# Designing an antibody Fv against ATG27

The target is autophagy-related protein 27 (ATG27): LKCANNRVLRKYHIDKHSAKKSVARDTPPSKTTEKWYVNPCEEHPADDIYDGCDKSDDICGIVMVDLPVFNKDPFVIKRIEATDMASFTATEESNALVLRYTGISWGQNMVAANIRYFCDKNSNEDEITSSIWANNDISIIIKGPSGCKK

Starting Fv, with VH and VL each numbered sequentially: VH: QVQLVQSGAEVKKPGSSVKVSCKASGYTFTDYWMNWVRQAPGQGLEWIGIIYPGDSDTRYNAKFQGRVTITVDKSTTTAYMELSSLRSEDTAVYFCARLEFEGWYEAFDIWGQGTTVTVSS VL: DIQMTQSPSSLSASVGDRVTITCKASQSIRSYVAWYQQKPGKAPKFLIYAASSLQSGVPDRFSGSGSGTDFTLTISSLQPEDFATYFCQQYYSYPYTFGQGTKLEIK

All structures and binding effects described here are computed predictions, not measurements.

## The CDR3 loops and their neighbours

Trial 1 combines VH Ala107→Tyr, VH Ile110→Tyr and VL Tyr92→Lys. Of these, only VL Tyr92 steadily touches the target, through a backbone hydrogen bond to its Leu1. Does this variant lose predicted affinity?

Prediction: No, affinity is preserved, and the starting design remains the template, the design on which changes are made. VL Lys92 keeps the backbone bond and adds a salt bridge to target Glu42, without evident net benefit.

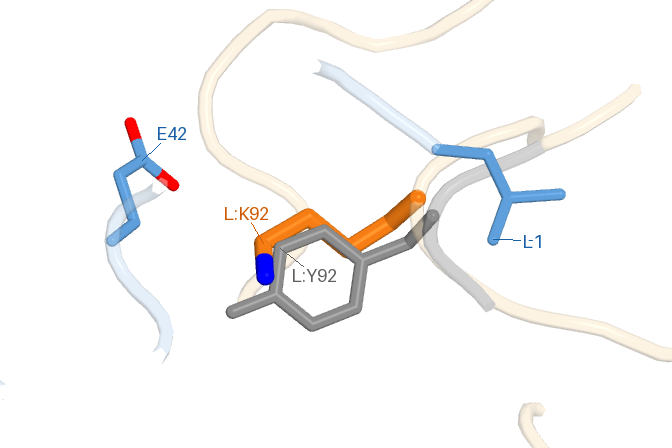
VL Tyr92→Lys, with the old side chain gray, the new one orange, and target Leu1 and Glu42 blue. Dashes in these pictures mark polar contacts in a single prediction; some don't hold up in repeat predictions, and the text doesn't count them.

Trial 2 makes VH Glu102→Thr and VL Ser53→Tyr, where neither original residue has a steady target contact. Is modelled binding tightened or loosened?

Prediction: Loosened, by the look of it, so both changes are dropped. The variant cannot be placed reliably on the target, so contacts offer no explanation.

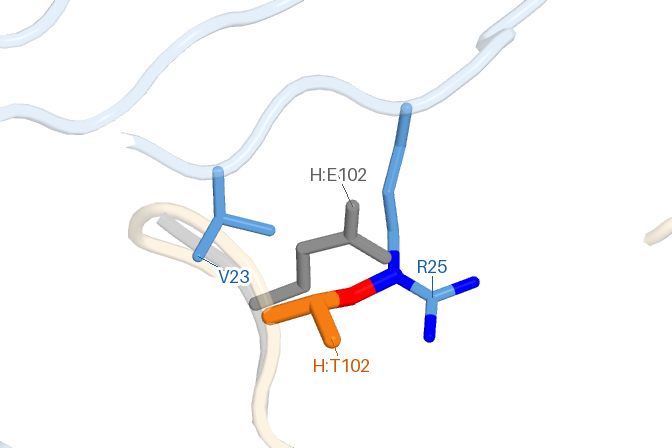
VH Glu102→Thr, with the old binder laid onto the new pose, near target Val23 and Arg25.

Trial 3 makes VH Phe101→Met in CDR-H3, where the ring lies against target Lys2, Asn5 and Asn6. Does this hurt or help predicted binding?

Prediction: It helps, and the variant becomes the template. VH Met101 rests against target Asn5 and Asn6 but leaves Lys2. A flexible side chain may fit this polar loop more easily than a rigid ring.

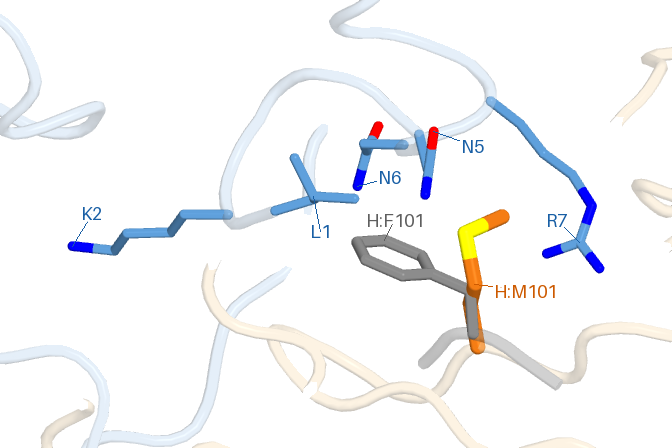
VH Phe101→Met beside target Lys2, Asn5, Asn6 and Arg7.

## Around the target's N-terminal segment

Trial 4 pairs VH Tyr52→Trp with VL Ala50→Lys, each in its chain's CDR2. The tyrosine touches target Arg10, while the alanine has no steady partner. Is predicted affinity lost?

Prediction: No, it is preserved, and the template stays. VH Trp52 still meets target Arg10 and VL Lys50 reaches target Met85, while VH Met101 leaves target Asn6. The gains and losses may cancel.

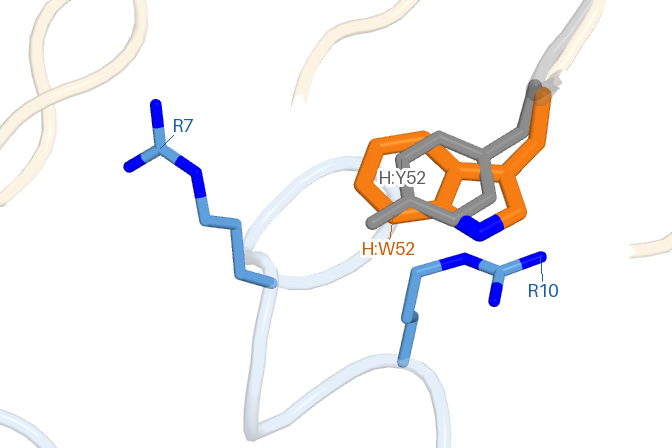
VH Tyr52→Trp beside target Arg7 and Arg10.

Trial 5 combines VH Glu100→Tyr, VH Met101→Phe and VL Ser31→Thr. The methionine lies against target Asn5 and Asn6, while the glutamate grazes target Arg7 and the serine target Met85. Does modelled binding tighten or loosen?

Prediction: It probably loosens, and the template stays. VH Phe101 only brushes target Asn5, and the other new residues make no lasting contact. Thinner packing may be responsible, though no single change can be blamed.

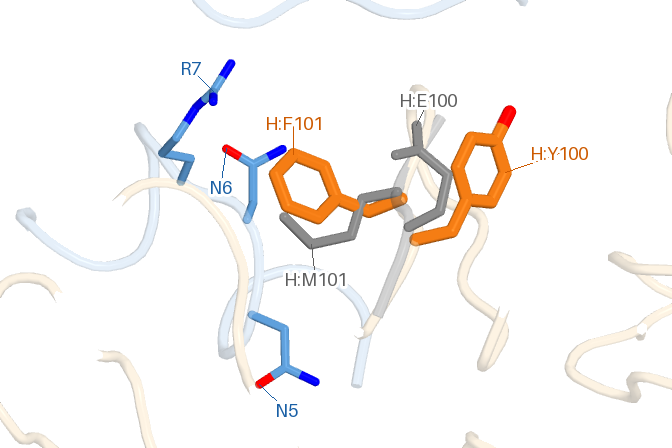
VH Met101→Phe and Glu100→Tyr beside target Asn5, Asn6 and Arg7.

Trial 6 joins VH Met101→Phe to VL Val33→Leu and VL Ala34→Asn in CDR-L1. Only the methionine has steady contacts, with target Asn5 and Asn6. Do these changes hurt or help predicted binding?

Prediction: Neither, so the template stays. VH Phe101 keeps only target Asn6, and the new VL residues have no steady target contact. Phenylalanine seems tolerable in this company, for reasons the contacts do not reveal.

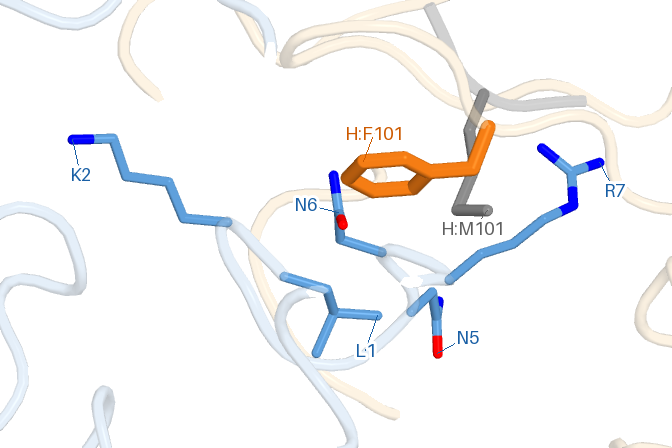
VH Met101→Phe beside target Lys2, Asn5, Asn6 and Arg7.

## The CDR2 loops and the surface around target Asp84

Trial 7 makes VH Tyr52→Trp and VH Trp104→Phe. The tyrosine touches target Arg10, and the CDR-H3 tryptophan lies among target Lys2, Cys3, Leu9, Asp84, Phe88 and Tyr101. Does the variant lose predicted affinity?

Prediction: No, affinity is preserved, and the template stays. VH Phe104 trades target Cys3 and Leu9 for Asp58, Thr83 and Ala86, while VH Trp52 adds target Arg7. A smaller aromatic ring apparently also suits the partly hydrophobic patch around target Phe88.

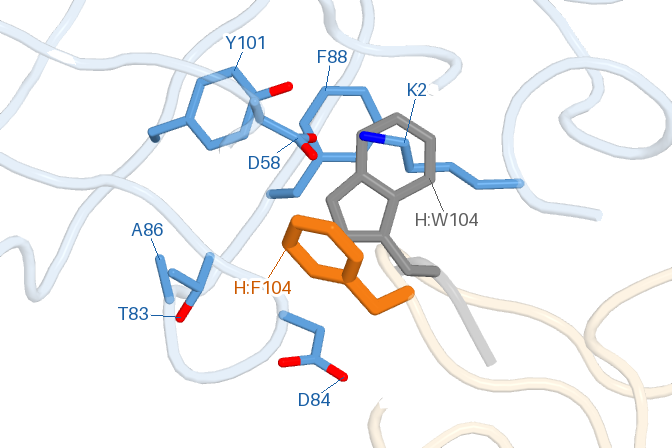
VH Trp104→Phe among target Lys2, Asp58, Asp84, Phe88 and Tyr101.

Trial 8 pairs VH Ile50→Gln with VL Ala50→Lys. The isoleucine, in CDR-H2, just grazes target Asn5, and the alanine has no steady contact. Is modelled binding tightened or loosened?

Prediction: Tightened, it appears, and both changes enter the template. Neither new residue gains a steady contact. Instead, VH Arg59 hydrogen-bonds to the backbone of target Ala4, and VH Tyr52 reaches target Arg7, which loses its bond to VH Asp31. The benefit may be indirect and cannot be assigned to either change.

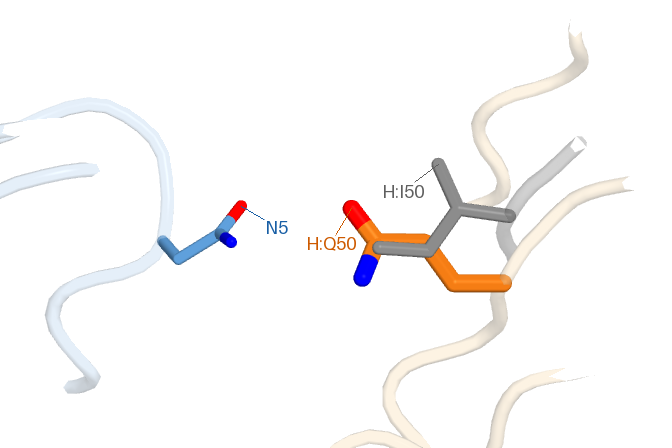
VH Ile50→Gln beside target Asn5.

Trial 9 makes VH Tyr52→Trp and VH Tyr105→Thr. The first tyrosine touches target Arg7 and Arg10. The second, in CDR-H3, rests on target Asp84 and hydrogen-bonds to its backbone. Does the pair hurt or help predicted binding?

Prediction: It hurts and is dropped. VH Trp52 keeps both arginines, but VH Thr105 has no steady contact. VH Trp104 shifts away from target Cys3 and Leu9, and VL Arg30 loses its salt bridge to target Asp84. This wider rearrangement may explain the cost.

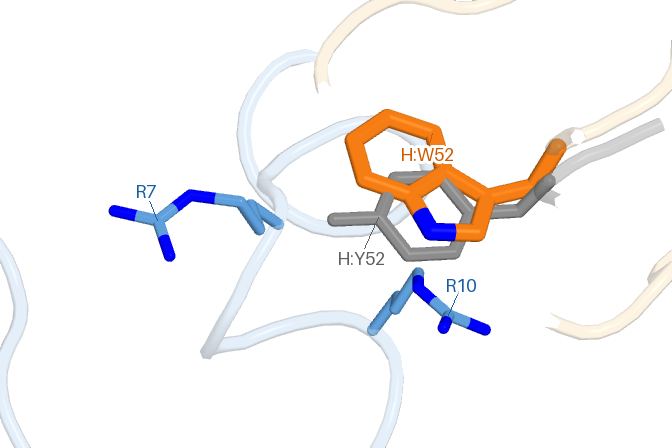
VH Tyr52→Trp with target Arg7 and Arg10.

## The target's acidic patch and its arginines

Trial 10 pairs VH Tyr105→Asn with VL Tyr92→Arg in CDR-L3. These tyrosines hydrogen-bond to the target backbone at Asp84 and Leu1, respectively. Is predicted affinity lost?

Prediction: No, it rises slightly, and both changes enter the template. VL Arg92 exchanges its backbone bond for a salt bridge to target Glu42, while VH Asn105 has no steady contact. New hydrogen bonds link VH Asp31 and Met101 to target Arg7, and VH Glu106 to target Leu1. These and the charge pairing may contribute, but neither change is isolated.

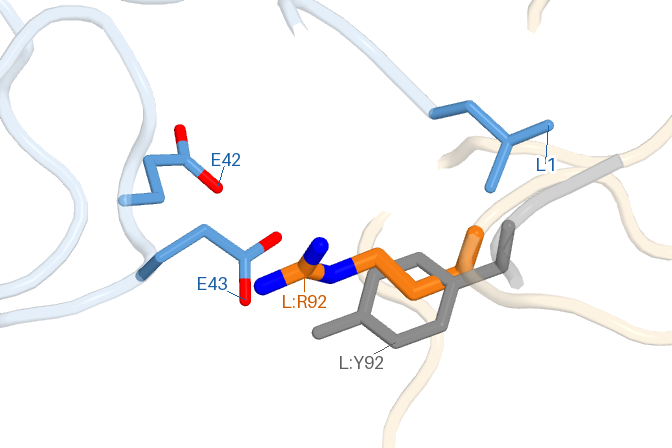
VL Tyr92→Arg beside target Leu1, Glu42 and Glu43.

Trial 11 combines VH Tyr52→Trp and VH Met101→Phe. The tyrosine touches target Arg7 and Arg10. The methionine touches target Asn5 and Asn6, and its backbone bonds to target Arg7. Does modelled binding tighten or loosen?

Prediction: It seems to loosen, and the template stays. Both positions keep their packing partners, but VH Phe101 lacks the bond to target Arg7, and VH Glu106 loses its bond to target Leu1. The ring may nudge CDR-H3 out of position.

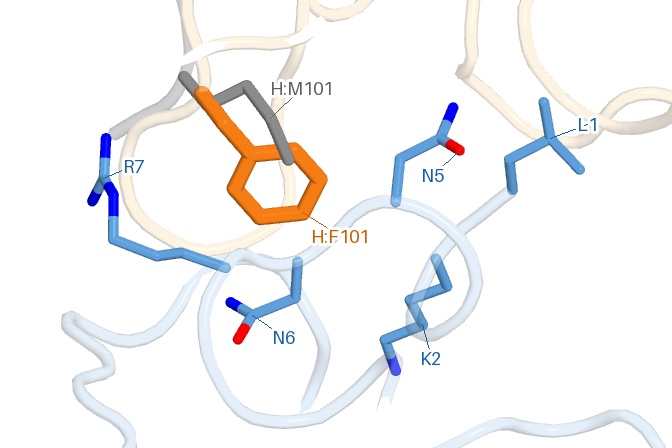
VH Met101→Phe with target Leu1, Asn5, Asn6 and Arg7.

Trial 12 makes VL Arg30→Thr in CDR-L1. The arginine forms salt bridges with target Glu42 and Asp84 and touches target Ser56, but also sits near the like-charged target Lys2. Does the change hurt or help predicted binding?

Prediction: It hurts and is dropped. VL Thr30 has no steady contact, probably because a short, neutral side chain cannot span the acidic patch. A new salt bridge from VL Lys50 to target Asp84 does not make up the loss.

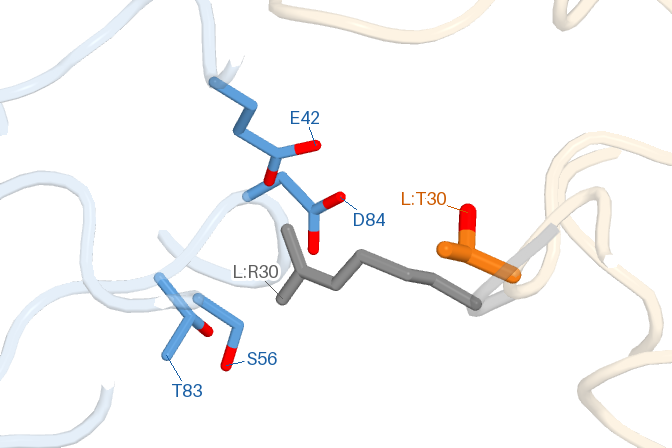
VL Arg30→Thr beside target Glu42, Ser56, Thr83 and Asp84.

Trial 13 pairs VH Tyr52→Trp with VL Arg92→Tyr. The VH tyrosine lies against target Arg7 and Arg10, and the VL arginine pairs with target Glu42. Does this variant lose predicted affinity?

Prediction: No, affinity is preserved, and the template stays. VH Trp52 keeps both partners, and VL Tyr92 regains the backbone bond to target Leu1. The salt bridge from VL position 92 therefore looks dispensable.

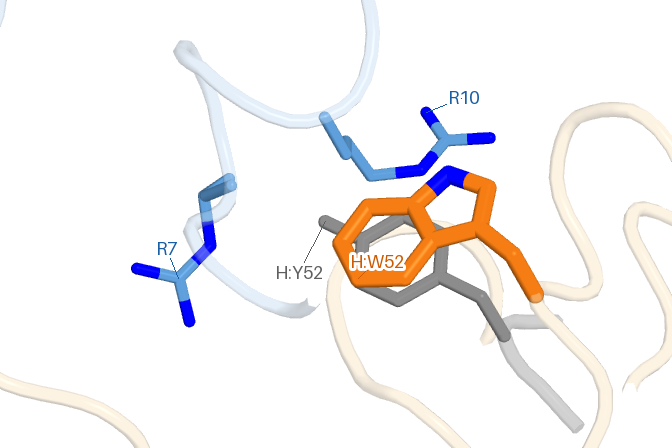
VH Tyr52→Trp near target Arg7 and Arg10.

Trial 14 makes VH Tyr52→Trp alone, replacing the ring that lies against target Arg7 and Arg10. Is modelled binding tightened or loosened?

Prediction: Seemingly neither, and the template stays. VH Trp52 touches the same arginines, so either ring probably offers them a suitable flat face. This points to VH Phe101, alone or in combination, as the liability in trial 11. However, VH Met101 loses its bond to target Arg7 here too, so that loss alone cannot explain it.

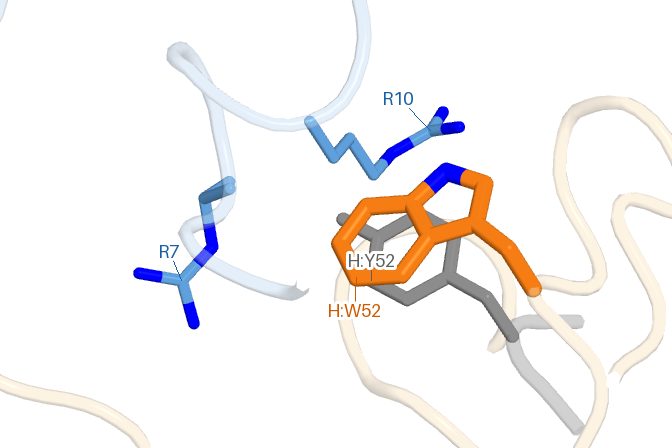
VH Tyr52→Trp alongside target Arg7 and Arg10.

## The whole interface

The best design comes from trial 10 and carries VH Ile50→Gln, Phe101→Met and Tyr105→Asn, with VL Ala50→Lys and Tyr92→Arg. It is predicted to bind far better than the starting design, with moderate confidence in the modelled interface.

Its sequence: VH: QVQLVQSGAEVKKPGSSVKVSCKASGYTFTDYWMNWVRQAPGQGLEWIGQIYPGDSDTRYNAKFQGRVTITVDKSTTTAYMELSSLRSEDTAVYFCARLEMEGWNEAFDIWGQGTTVTVSS VL: DIQMTQSPSSLSASVGDRVTITCKASQSIRSYVAWYQQKPGKAPKFLIYKASSLQSGVPDRFSGSGSGTDFTLTISSLQPEDFATYFCQQYRSYPYTFGQGTKLEIK

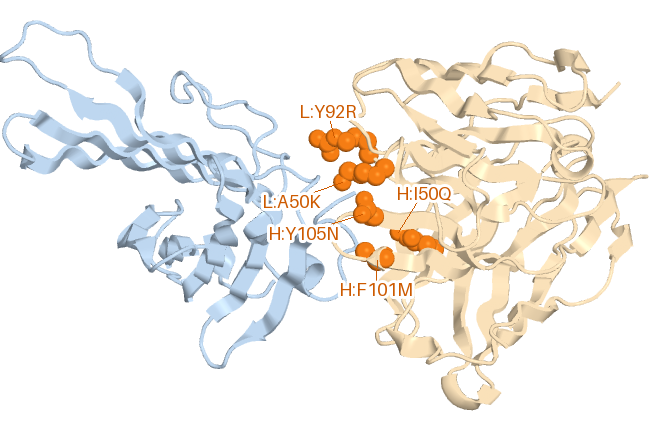
The final complex, with the target pale blue, the binder pale orange and side chains that differ from the start as orange spheres.

The predictions favor a long, positive side chain at VL 30, facing target Glu42 and Asp84, and flexible methionine at VH 101, against target Asn5 and Asn6. They also favor VH Gln50 with VL Lys50 and, slightly, VH Asn105 with VL Arg92. Tyrosine or tryptophan serves at VH 52, tryptophan or apparently phenylalanine at VH 104, and arginine or tyrosine at VL 92.

Other contacts look important but are untested. VH Asp55 and Asp57 pair with target Arg10, VH Trp33 and Glu106 hydrogen-bond to target Asn5, and VL Tyr91, Tyr94 and Tyr96 gather around target Leu1.

The predictions argue against threonine at VL 30 and, in most settings, phenylalanine at VH 101. They also disfavor VH Thr105 with VH Trp52, and VH Thr102 with VL Tyr53.